Editing a nanobody against an AraC-family transcriptional regulator

The target was a transcriptional regulator of the AraC family from Alphaproteobacteria, possibly a single domain of the full protein. Its binding site, made mostly of strands and loops, placed charged and polar side chains beside a more hydrophobic patch.

Target sequence: MLKDALIYDARGNPIRQHHKVNSRDWDEIRDWSNRVYMPYRVAPTGAAATPASTMHSARVGRIIVTRFAYGIPVRVQDWSEDAGNAVVLTTIAGNARHAATARQFEDTGIGESFVADCSRIDHLIDFDPDHLQLNLTIPHAVLEQACRDWLGFVPGDALWQHKCRIGGRARPGSR

Starting nanobody: DVQLVESGGGLVQPGGSLRLSCAASESIASFLKMAWYRQGPGEQRELVAVIMYDDTIYYADSVKGRFTISRDNAKNMVYLLMSNLRPEDTAVYYCNRGRRPPWGQGTQVTVSS

Folding the sequences together gives this model.
């Protein structure tokens, strides 16, 4: 089951090669997220100031797969300049609300994904306290090589400015 | 491009107050946030205060309790009320929608005895 990703194998046995990491320490959590994603700003949005994070990671080739929760309501924003990564964020519990302007909000519920580049685009995400995410961190170089292999050229930077919702329901991209 | 014009700076004694204003050429109600930054001599530009579209506010630790950010969406204005000013608050102050060029000319604040 998707909620068991990175914790249990297909037979329901614990996966021992992944370190389960739980933390209530903001410095530890930020250090981890900087390594697996990039630097960004995170802050509580509710009364609780101390996180109760779950932080699992694994590599598949040059892609990092993570299972991550803050355990409190938070807002994330201000991703580092041109971090060179795209992140496919999939909600596996709870809800995330995405905004690019004060008037354009989209939610991702269970089984729904957003593709976010990690460039300097104004974007924020509000996570519910029970939000659990399964993310793929994909280096731009990996995506660019795939484009060269299939298209014969690398698309321009305009591609990285788009964000789109994918998955969940049977309605492929309206992009 | 959004034009942002900062004003209200000046020379003030330690312990004094100033109110900075930022006039925007477009409706600020549609922005995710508005922020004040400052840049001292030979320093990098640093964040001072942020007001989010839902009125959530963040301050740099160095100004908490002394500075107040606010906005007036109807007048398309953002403000920074600075109280109990210190010499280390001396800088050019800028408003911006999220550390994005183009920057305005800024407004100079000088705190000197």
């Amino acid at each position: 089951m998707l909620k068991d990703a990175l914790i249990y194998d297909a037979r329901g046995n614990p996966i021992r090669q992944h370190h389960k990491v739980n933390s209530r320490d903001w410095d530890e959590i930020r250090d981890w997220s900087n390594r697996v994603y990039m630097p960004y700003r995170v802050a509580p949005t509710g009364a609780a100031a101390t996180p109760a994070s779950t932080m699992h990671s694994a590599r598949v080739g040059r892609i990092i797969v993570t299972r991550f929760a803050y355990g409190i309501p938070v807002r994330v924003q201000d991703w580092s300049e041109d971090a060179g990564n795209a992140v496919v964020l999939t909600t596996i519990a709870g809800n995330a609300r995405h905004a690019a302007t004060a008037r354009q909000f989209e939610d991702t519920g269970i089984g729904e994904s957003f593709v976010a580049d990690c460039s300097r685009i104004d974007h924020l995400i509000d996570f519910d306290p029970d939000h659990l995410q399964l993310n793929l961190t994909i280096p731009h170089a990996v995506l660019e090589q795939a484009c060269r292999d299939w298209l014969g050229f690398v698309p321009g930077d305009a591609l990285w400015q788009h964000k789109c919702r994918i998955g969940g329901r049977a309605r492929p991209g309206s992009r | 491009d959004v034009q942002l014009v900062e004003s209200g700076g000046g020379l003030v004694q330690p312990g004094g107050s100033l109110r900075l204003s930022c006039a925007a050429s477009e409706s600020i109600a549609s922005f995710l946030k508005m922020a004040w930054y400052r840049q001292g001599p030979g320093e990098q530009r640093e964040l001072v205060a942020v007001i989010m579209y839902d009125d959530t506010i963040y301050y740099a630790d160095s100004v908490k309790g002394r500075f107040t950010i606010s906005r007036d969406n109807a007048k398309n204005m953002v403000y920074l009320l600075m109280s109990n000013l210190r010499p280390e608050d001396t800088a050019v102050y800028y408003c911006n929608r999220g550390r994005r060029p183009p920057w305005g000319q800024g407004t100079q604040v000088t705190v000197s005895s």

All structures and outcomes were computed from modelled interfaces, and none was measured. Residues are numbered sequentially along each chain, without an antibody numbering scheme.

In the starting model, Leu32 of the nanobody's CDR1 lay against target residues Ala99, Ala100, Thr101, Asp122, His123 and Leu124, while Ser30 formed a backbone hydrogen bond with target Ala102. Binder residues Lys33, Asp54 (CDR2) and Arg100 (CDR3) made salt bridges to target Asp78, Arg75 and Asp122, respectively. Each mutant was built from, and compared with, the best design so far, called the incumbent.

1. Lys33Asn was predicted to be harmful. This CDR1 lysine had hydrogen-bonded to target Gln77 and paired with Asp78, despite the like charge of target Arg41 nearby. The mutant could not be placed reliably on the target, so its contacts were unknown. Asparagine may have been too short to reach those partners.

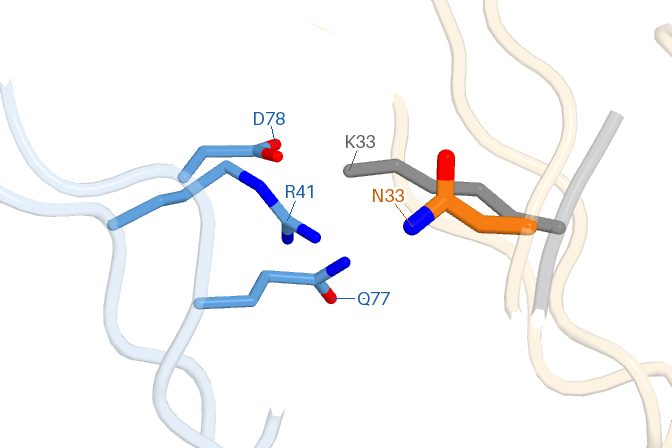
Lys33Asn near target Arg41, Gln77 and Asp78, with the old side chain in gray, the new one in orange and target residues in blue. In every panel, a dashed line is a polar contact in that particular model; the description keeps to bonds found in a majority of the models.

2. Lys33His+Tyr53Leu+Tyr58Gln+Pro101Arg scored below the incumbent. Besides replacing the lysine, it removed the CDR2 ring at position 53 that had rested on target Ala102 and Phe105. The binder's Tyr58 had only grazed the target, and Pro101 in CDR3 had no lasting contact. No dependable binding mode emerged, and the loss could not be assigned to one edit.

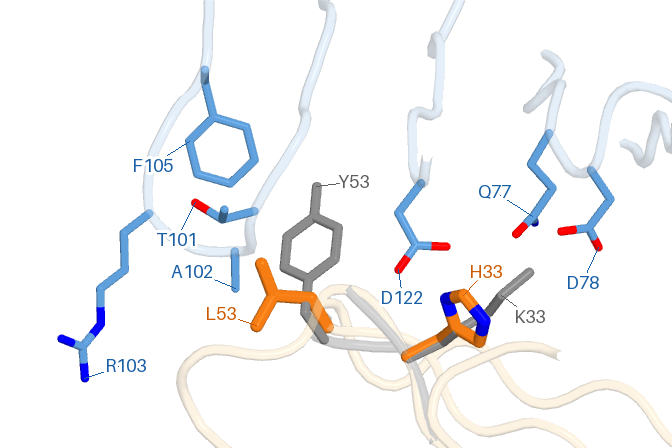
Tyr53Leu and Lys33His, superimposed on the incumbent's pose, near target Gln77, Asp78, Ala102 and Phe105.

3. Tyr58Arg was predicted to harm binding. The CDR2 tyrosine had brushed target Arg41, Ala43, Arg75 and Gln77. Another positive charge beside two arginines might have been unfavorable in this pose, but the mutant's placement was too uncertain to tell.

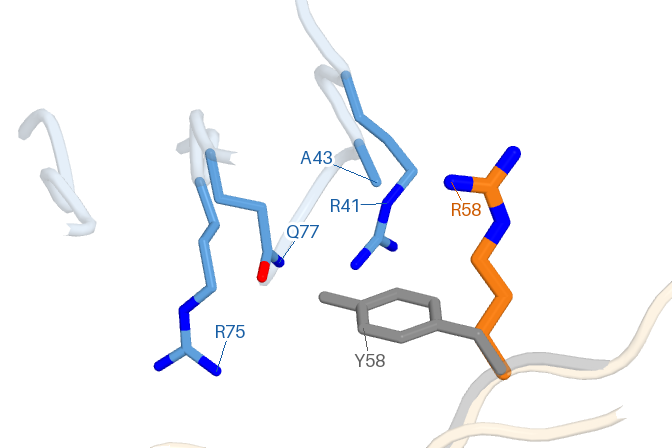
Tyr58Arg, overlaid on the incumbent's pose, with target Arg41, Ala43, Arg75 and Gln77.

4. Lys33Glu+Met52Trp+Asp54Glu+Arg97Lys scored about level with the incumbent and was not retained. The binder's Glu33 kept the hydrogen bond to target Gln77 but faced Asp78 with a like charge. In CDR2, Trp52 lay against target Arg75 and Gln77, hydrogen-bonding to the latter, where methionine had contacted only Gln77; Glu54 preserved the bridge to Arg75. In CDR3, position 97 lost its faint contact with target Asp122, while the unedited Arg100 gained a bridge to target Glu81. Gains and losses may have cancelled, and a positive charge at position 33 appeared dispensable in this combination.

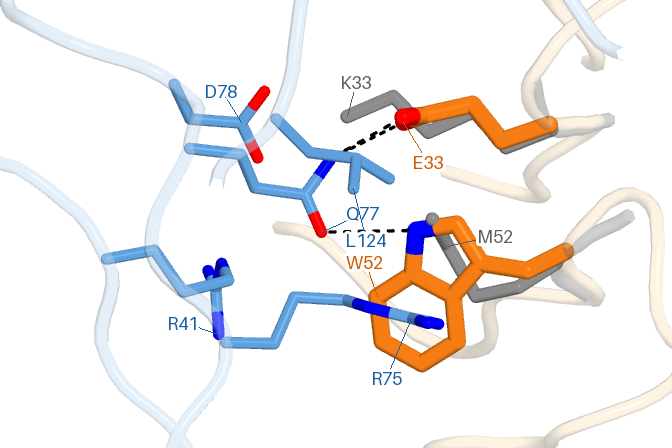
Lys33Glu and Met52Trp beside target Arg41, Arg75, Gln77 and Asp78.

5. Thr56Ala was predicted to be harmless but brought no gain, and the incumbent stayed. Both side chains made only glancing contact with target Arg75, suggesting that this CDR2 threonine had contributed little.

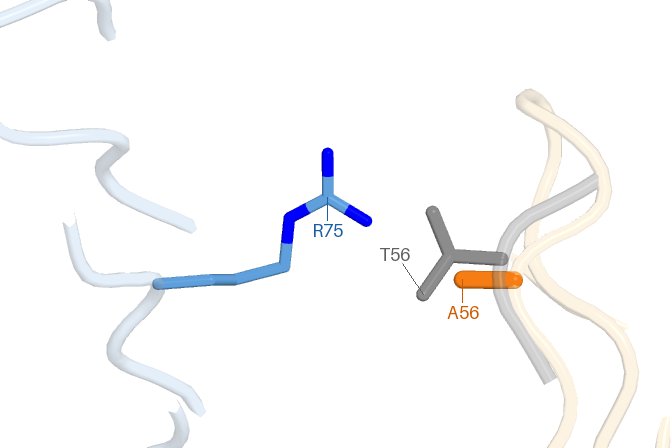
Thr56Ala next to target Arg75.

6. With Thr56Tyr+Gly98Arg, the score fell below the incumbent's. Large side chains replaced a threonine at the margin of the interface and a CDR3 glycine with no stable contact. The model found no convincing pose, and the earlier contacts did not explain the loss.

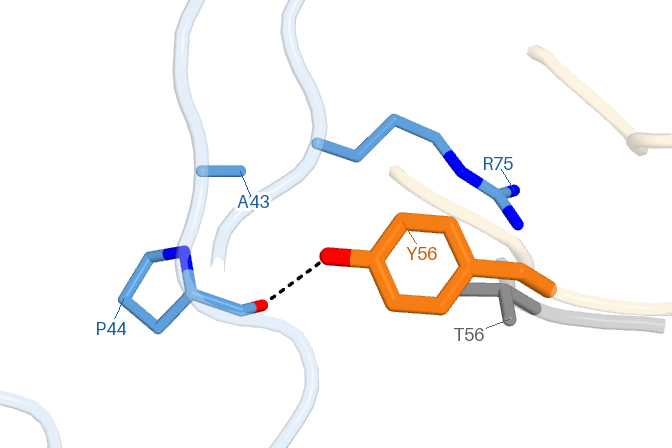
Thr56Tyr with target Ala43, Pro44 and Arg75.

7. Phe31Ile+Tyr53Ile was predicted to be harmful, and its pose was unresolved. Phe31 in CDR1 had skimmed target Ala102, while Tyr53 had covered Ala102 and Phe105. A branched isoleucine may fit this surface less well than a flat ring, although the two edits were not separated.

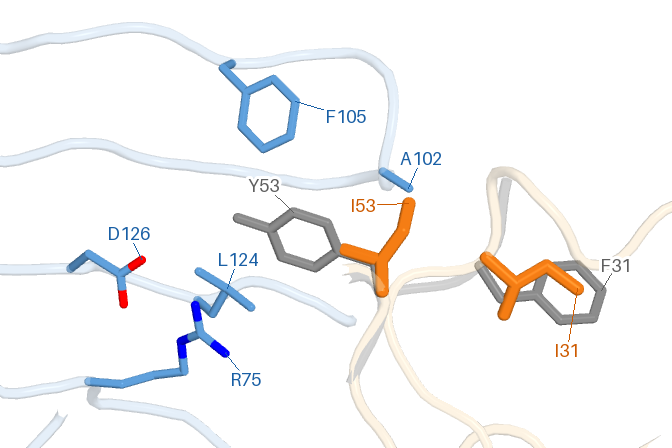
Tyr53Ile and Phe31Ile, placed on the incumbent's pose, near target Arg75, Ala102, Phe105 and Leu124.

8. Leu32Ile+Arg99Tyr also scored below the incumbent, again without a trustworthy pose. The binder's Arg99, in CDR3, had made no persistent contact, whereas Leu32 had fitted between the target's Ala99–Thr101 and Asp122–Leu124 segments. Isoleucine is similarly hydrophobic but branches nearer the backbone, so a poorer fit was plausible, though the second edit could also have mattered.

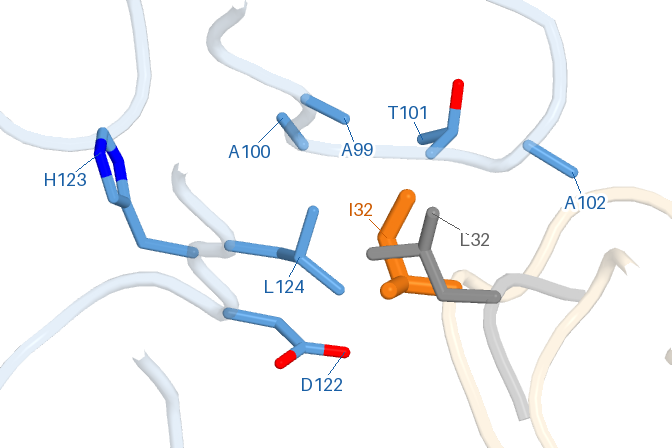
Leu32Ile among target Ala99 to Ala102 and Asp122 to Leu124.

9. Ser30His+Thr56Tyr+Tyr58Arg+Gly98Arg scored far above the incumbent and replaced it. The nanobody shifted on the target. Its His30 kept the backbone bond to target Ala102 and the contact with Arg103, adding a hydrogen bond to that arginine. Tyr56 now lay against target Arg41, Gln77 and Asp78 and hydrogen-bonded to Asp78, which also formed a salt bridge with the binder's Arg58. Arg98 only fringed target Glu81, Arg120 and Asp122. The binder's Lys33 gave up its bonds to Gln77 and Asp78 for a bridge to Glu81, a residue also engaged by framework Tyr37, while Tyr53 left target Phe105. Three of these edits had appeared in the lower-scoring mutants 3 and 6. Their value therefore seemed to depend on the combination and its new pose, and no single edit could be credited.

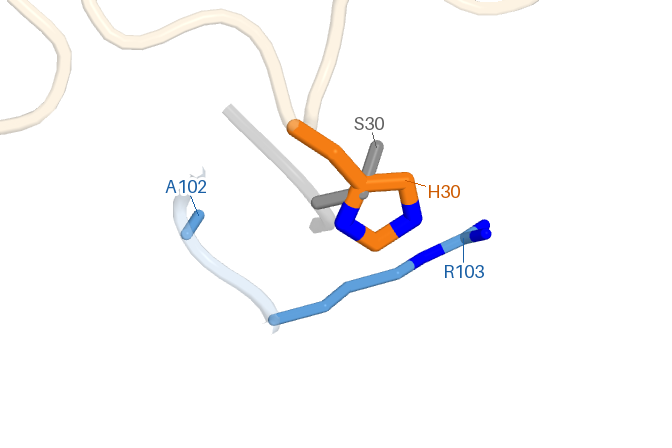
Ser30His beside target Ala102 and Arg103.

10. Leu32Ala+Tyr56Phe+Arg98Val+Arg99Asn was predicted to be severely harmful, leaving no credible pose. It cut back the leucine in the hydrophobic patch, removed the hydroxyl directed at target Asp78 and neutralized two CDR3 arginines. Of these, Arg99 had in the shifted pose contacted target Glu81 and bridged to Asp82. Any of these losses could have contributed.

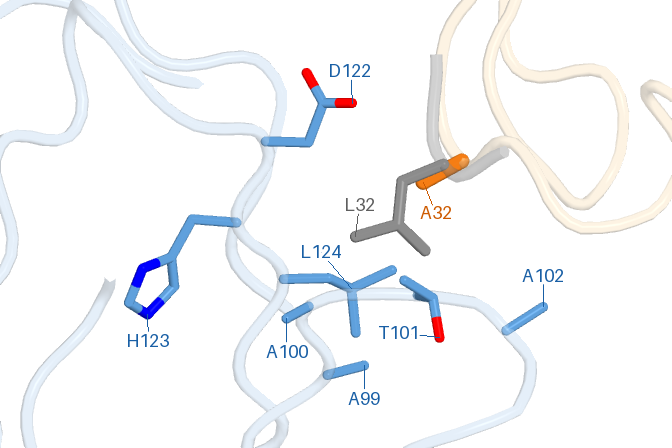
Leu32Ala, superimposed on the incumbent's pose, among target Ala99 to Ala102 and Asp122 to Leu124.

11. Leu32Arg scored far below the incumbent. The leucine had been nestled against target Ala99 to Ala102 and Asp122 to Leu124, and the mutant could not be positioned with confidence. A long, charged side chain was probably ill suited to this close, largely nonpolar setting. Together with the isoleucine and alanine mutants, this suggested a need for leucine's size and shape as well as its hydrophobicity.

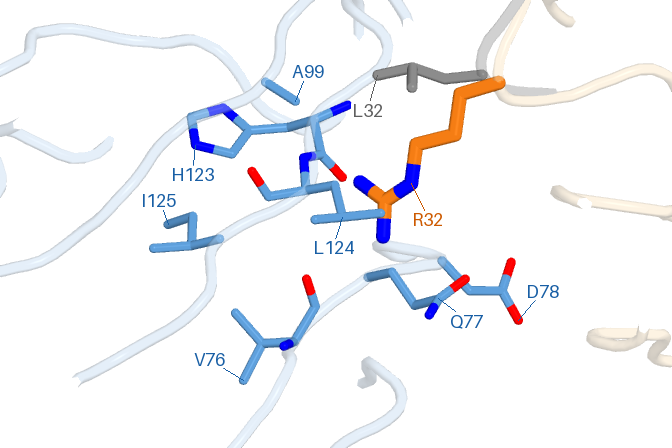
Leu32Arg, overlaid on the incumbent's pose, near target Gln77, Asp78, Ala99, His123 and Leu124.

12. For Tyr53Arg, the predicted harm was large. The tyrosine had rested on target Ala102, and no reliable arrangement was found without it. Since leucine and isoleucine had also appeared here in lower-scoring mutants, the aromatic ring itself may have mattered.

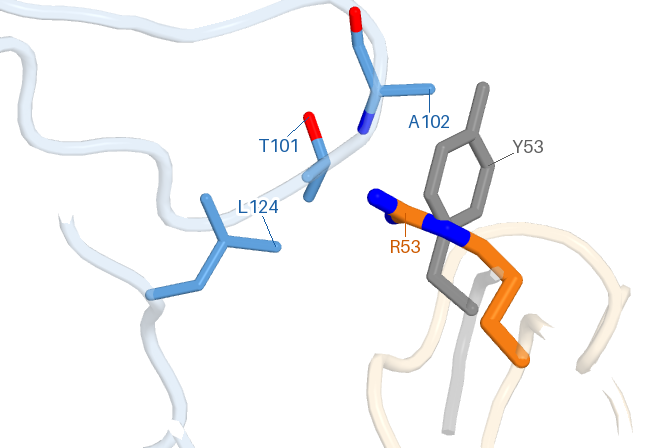
Tyr53Arg with target Thr101, Ala102 and Leu124.

13. Tyr56Phe scored below the incumbent. The ring still lay against target Arg41 and Asp78, but the hydrogen bond to Asp78 and the contact with Gln77 disappeared. A new bond from the binder's Arg98 to the backbone of target Arg120 did not compensate. Because only a hydroxyl was removed, its bond to the carboxylate was the likeliest source of tyrosine's advantage.

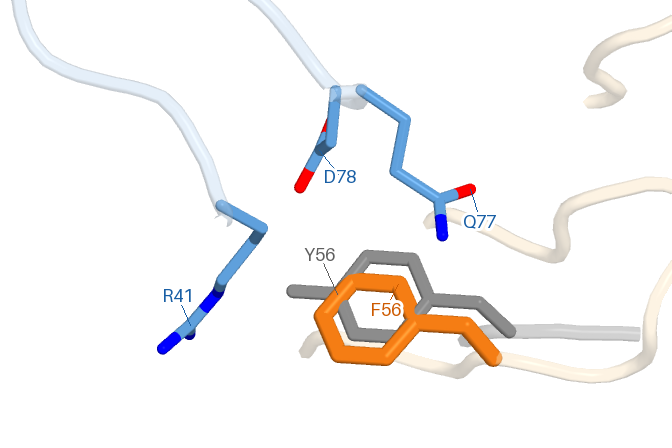
Tyr56Phe beside target Arg41, Gln77 and Asp78.

14. Met52Gly+Arg99Lys was predicted to be helpful and became the incumbent. Glycine surrendered the methionine's contact with target Gln77. The binder's Lys99 lost arginine's bridge to target Asp82 and backbone bond to Glu81, but hydrogen-bonded to the backbones of Trp79 and Cys118 and lay against Glu81, Ser119, Arg120 and Ile121. Its compact ammonium group may have suited these backbone carbonyls better than a broad guanidinium. The binder's Lys33 moved from Glu81 back to Gln77 and Asp78, perhaps using room left by the methionine, while Asp54 lost a bond to Gln77 and Tyr37 lost its packing against Glu81. Neither edit was tested alone.

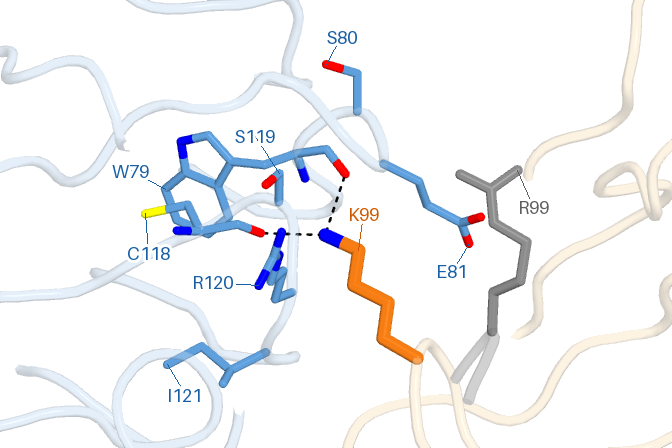
Arg99Lys, with the previous binder overlaid on the new pose, among target Trp79 to Glu81 and Cys118 to Ile121.

15. Arg98Tyr scored above the incumbent and was kept. The arginine had by then formed salt bridges with target Asp78 and Glu81, bonded to the Trp79 backbone and contacted Asp122. Tyrosine instead lay against Asp78 and Asp122 and hydrogen-bonded to Asp78, while the binder's Lys33 ceased to pack against Asp78. A stiffer ring with a hydroxyl may have fitted this acidic groove better, even at the cost of the salt bridges.

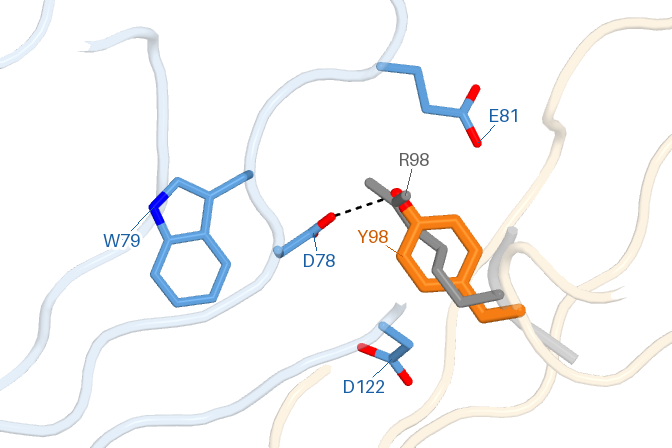
Arg98Tyr with target Asp78, Trp79, Glu81 and Asp122.

The best design overall was mutant 15, which carried Ser30His+Met52Gly+Thr56Tyr+Tyr58Arg+Gly98Tyr+Arg99Lys relative to the start. It scored far above the starting nanobody, although its predicted interface was only moderately confident.

Final nanobody: DVQLVESGGGLVQPGGSLRLSCAASESIAHFLKMAWYRQGPGEQRELVAVIGYDDYIRYADSVKGRFTISRDNAKNMVYLLMSNLRPEDTAVYYCNRYKRPPWGQGTQVTVSS

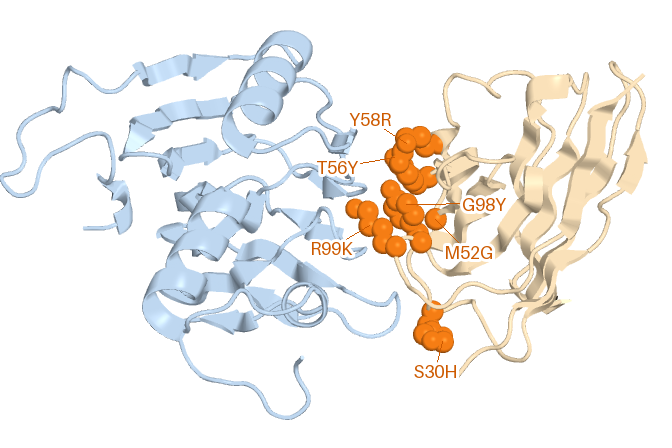
The final complex, with the target in pale blue, the nanobody in pale orange and side chains differing from the start as orange spheres.

For this target, the predictions favored leucine at binder position 32, filling the patch between target Ala99–Ala102 and Asp122–Leu124, and tyrosine at 53, resting on Ala102 and finally also bonding to Arg75. They favored surrounding target Asp78 with polar partners: tyrosine hydroxyls at binder positions 56 and 98, each supported by a single-edit comparison, and arginine at 58. Less directly, they supported histidine at 30 against target Arg103, an acid at 54 for Arg75, a long polar side chain at 33 reaching Gln77, and lysine at 99 for the Trp79 and Cys118 backbones, the last adopted together with glycine at 52. They disfavored arginine at 32 or 53, asparagine at 33 and phenylalanine at 56, as well as arginine at 58 without the edits that accompanied the shifted pose.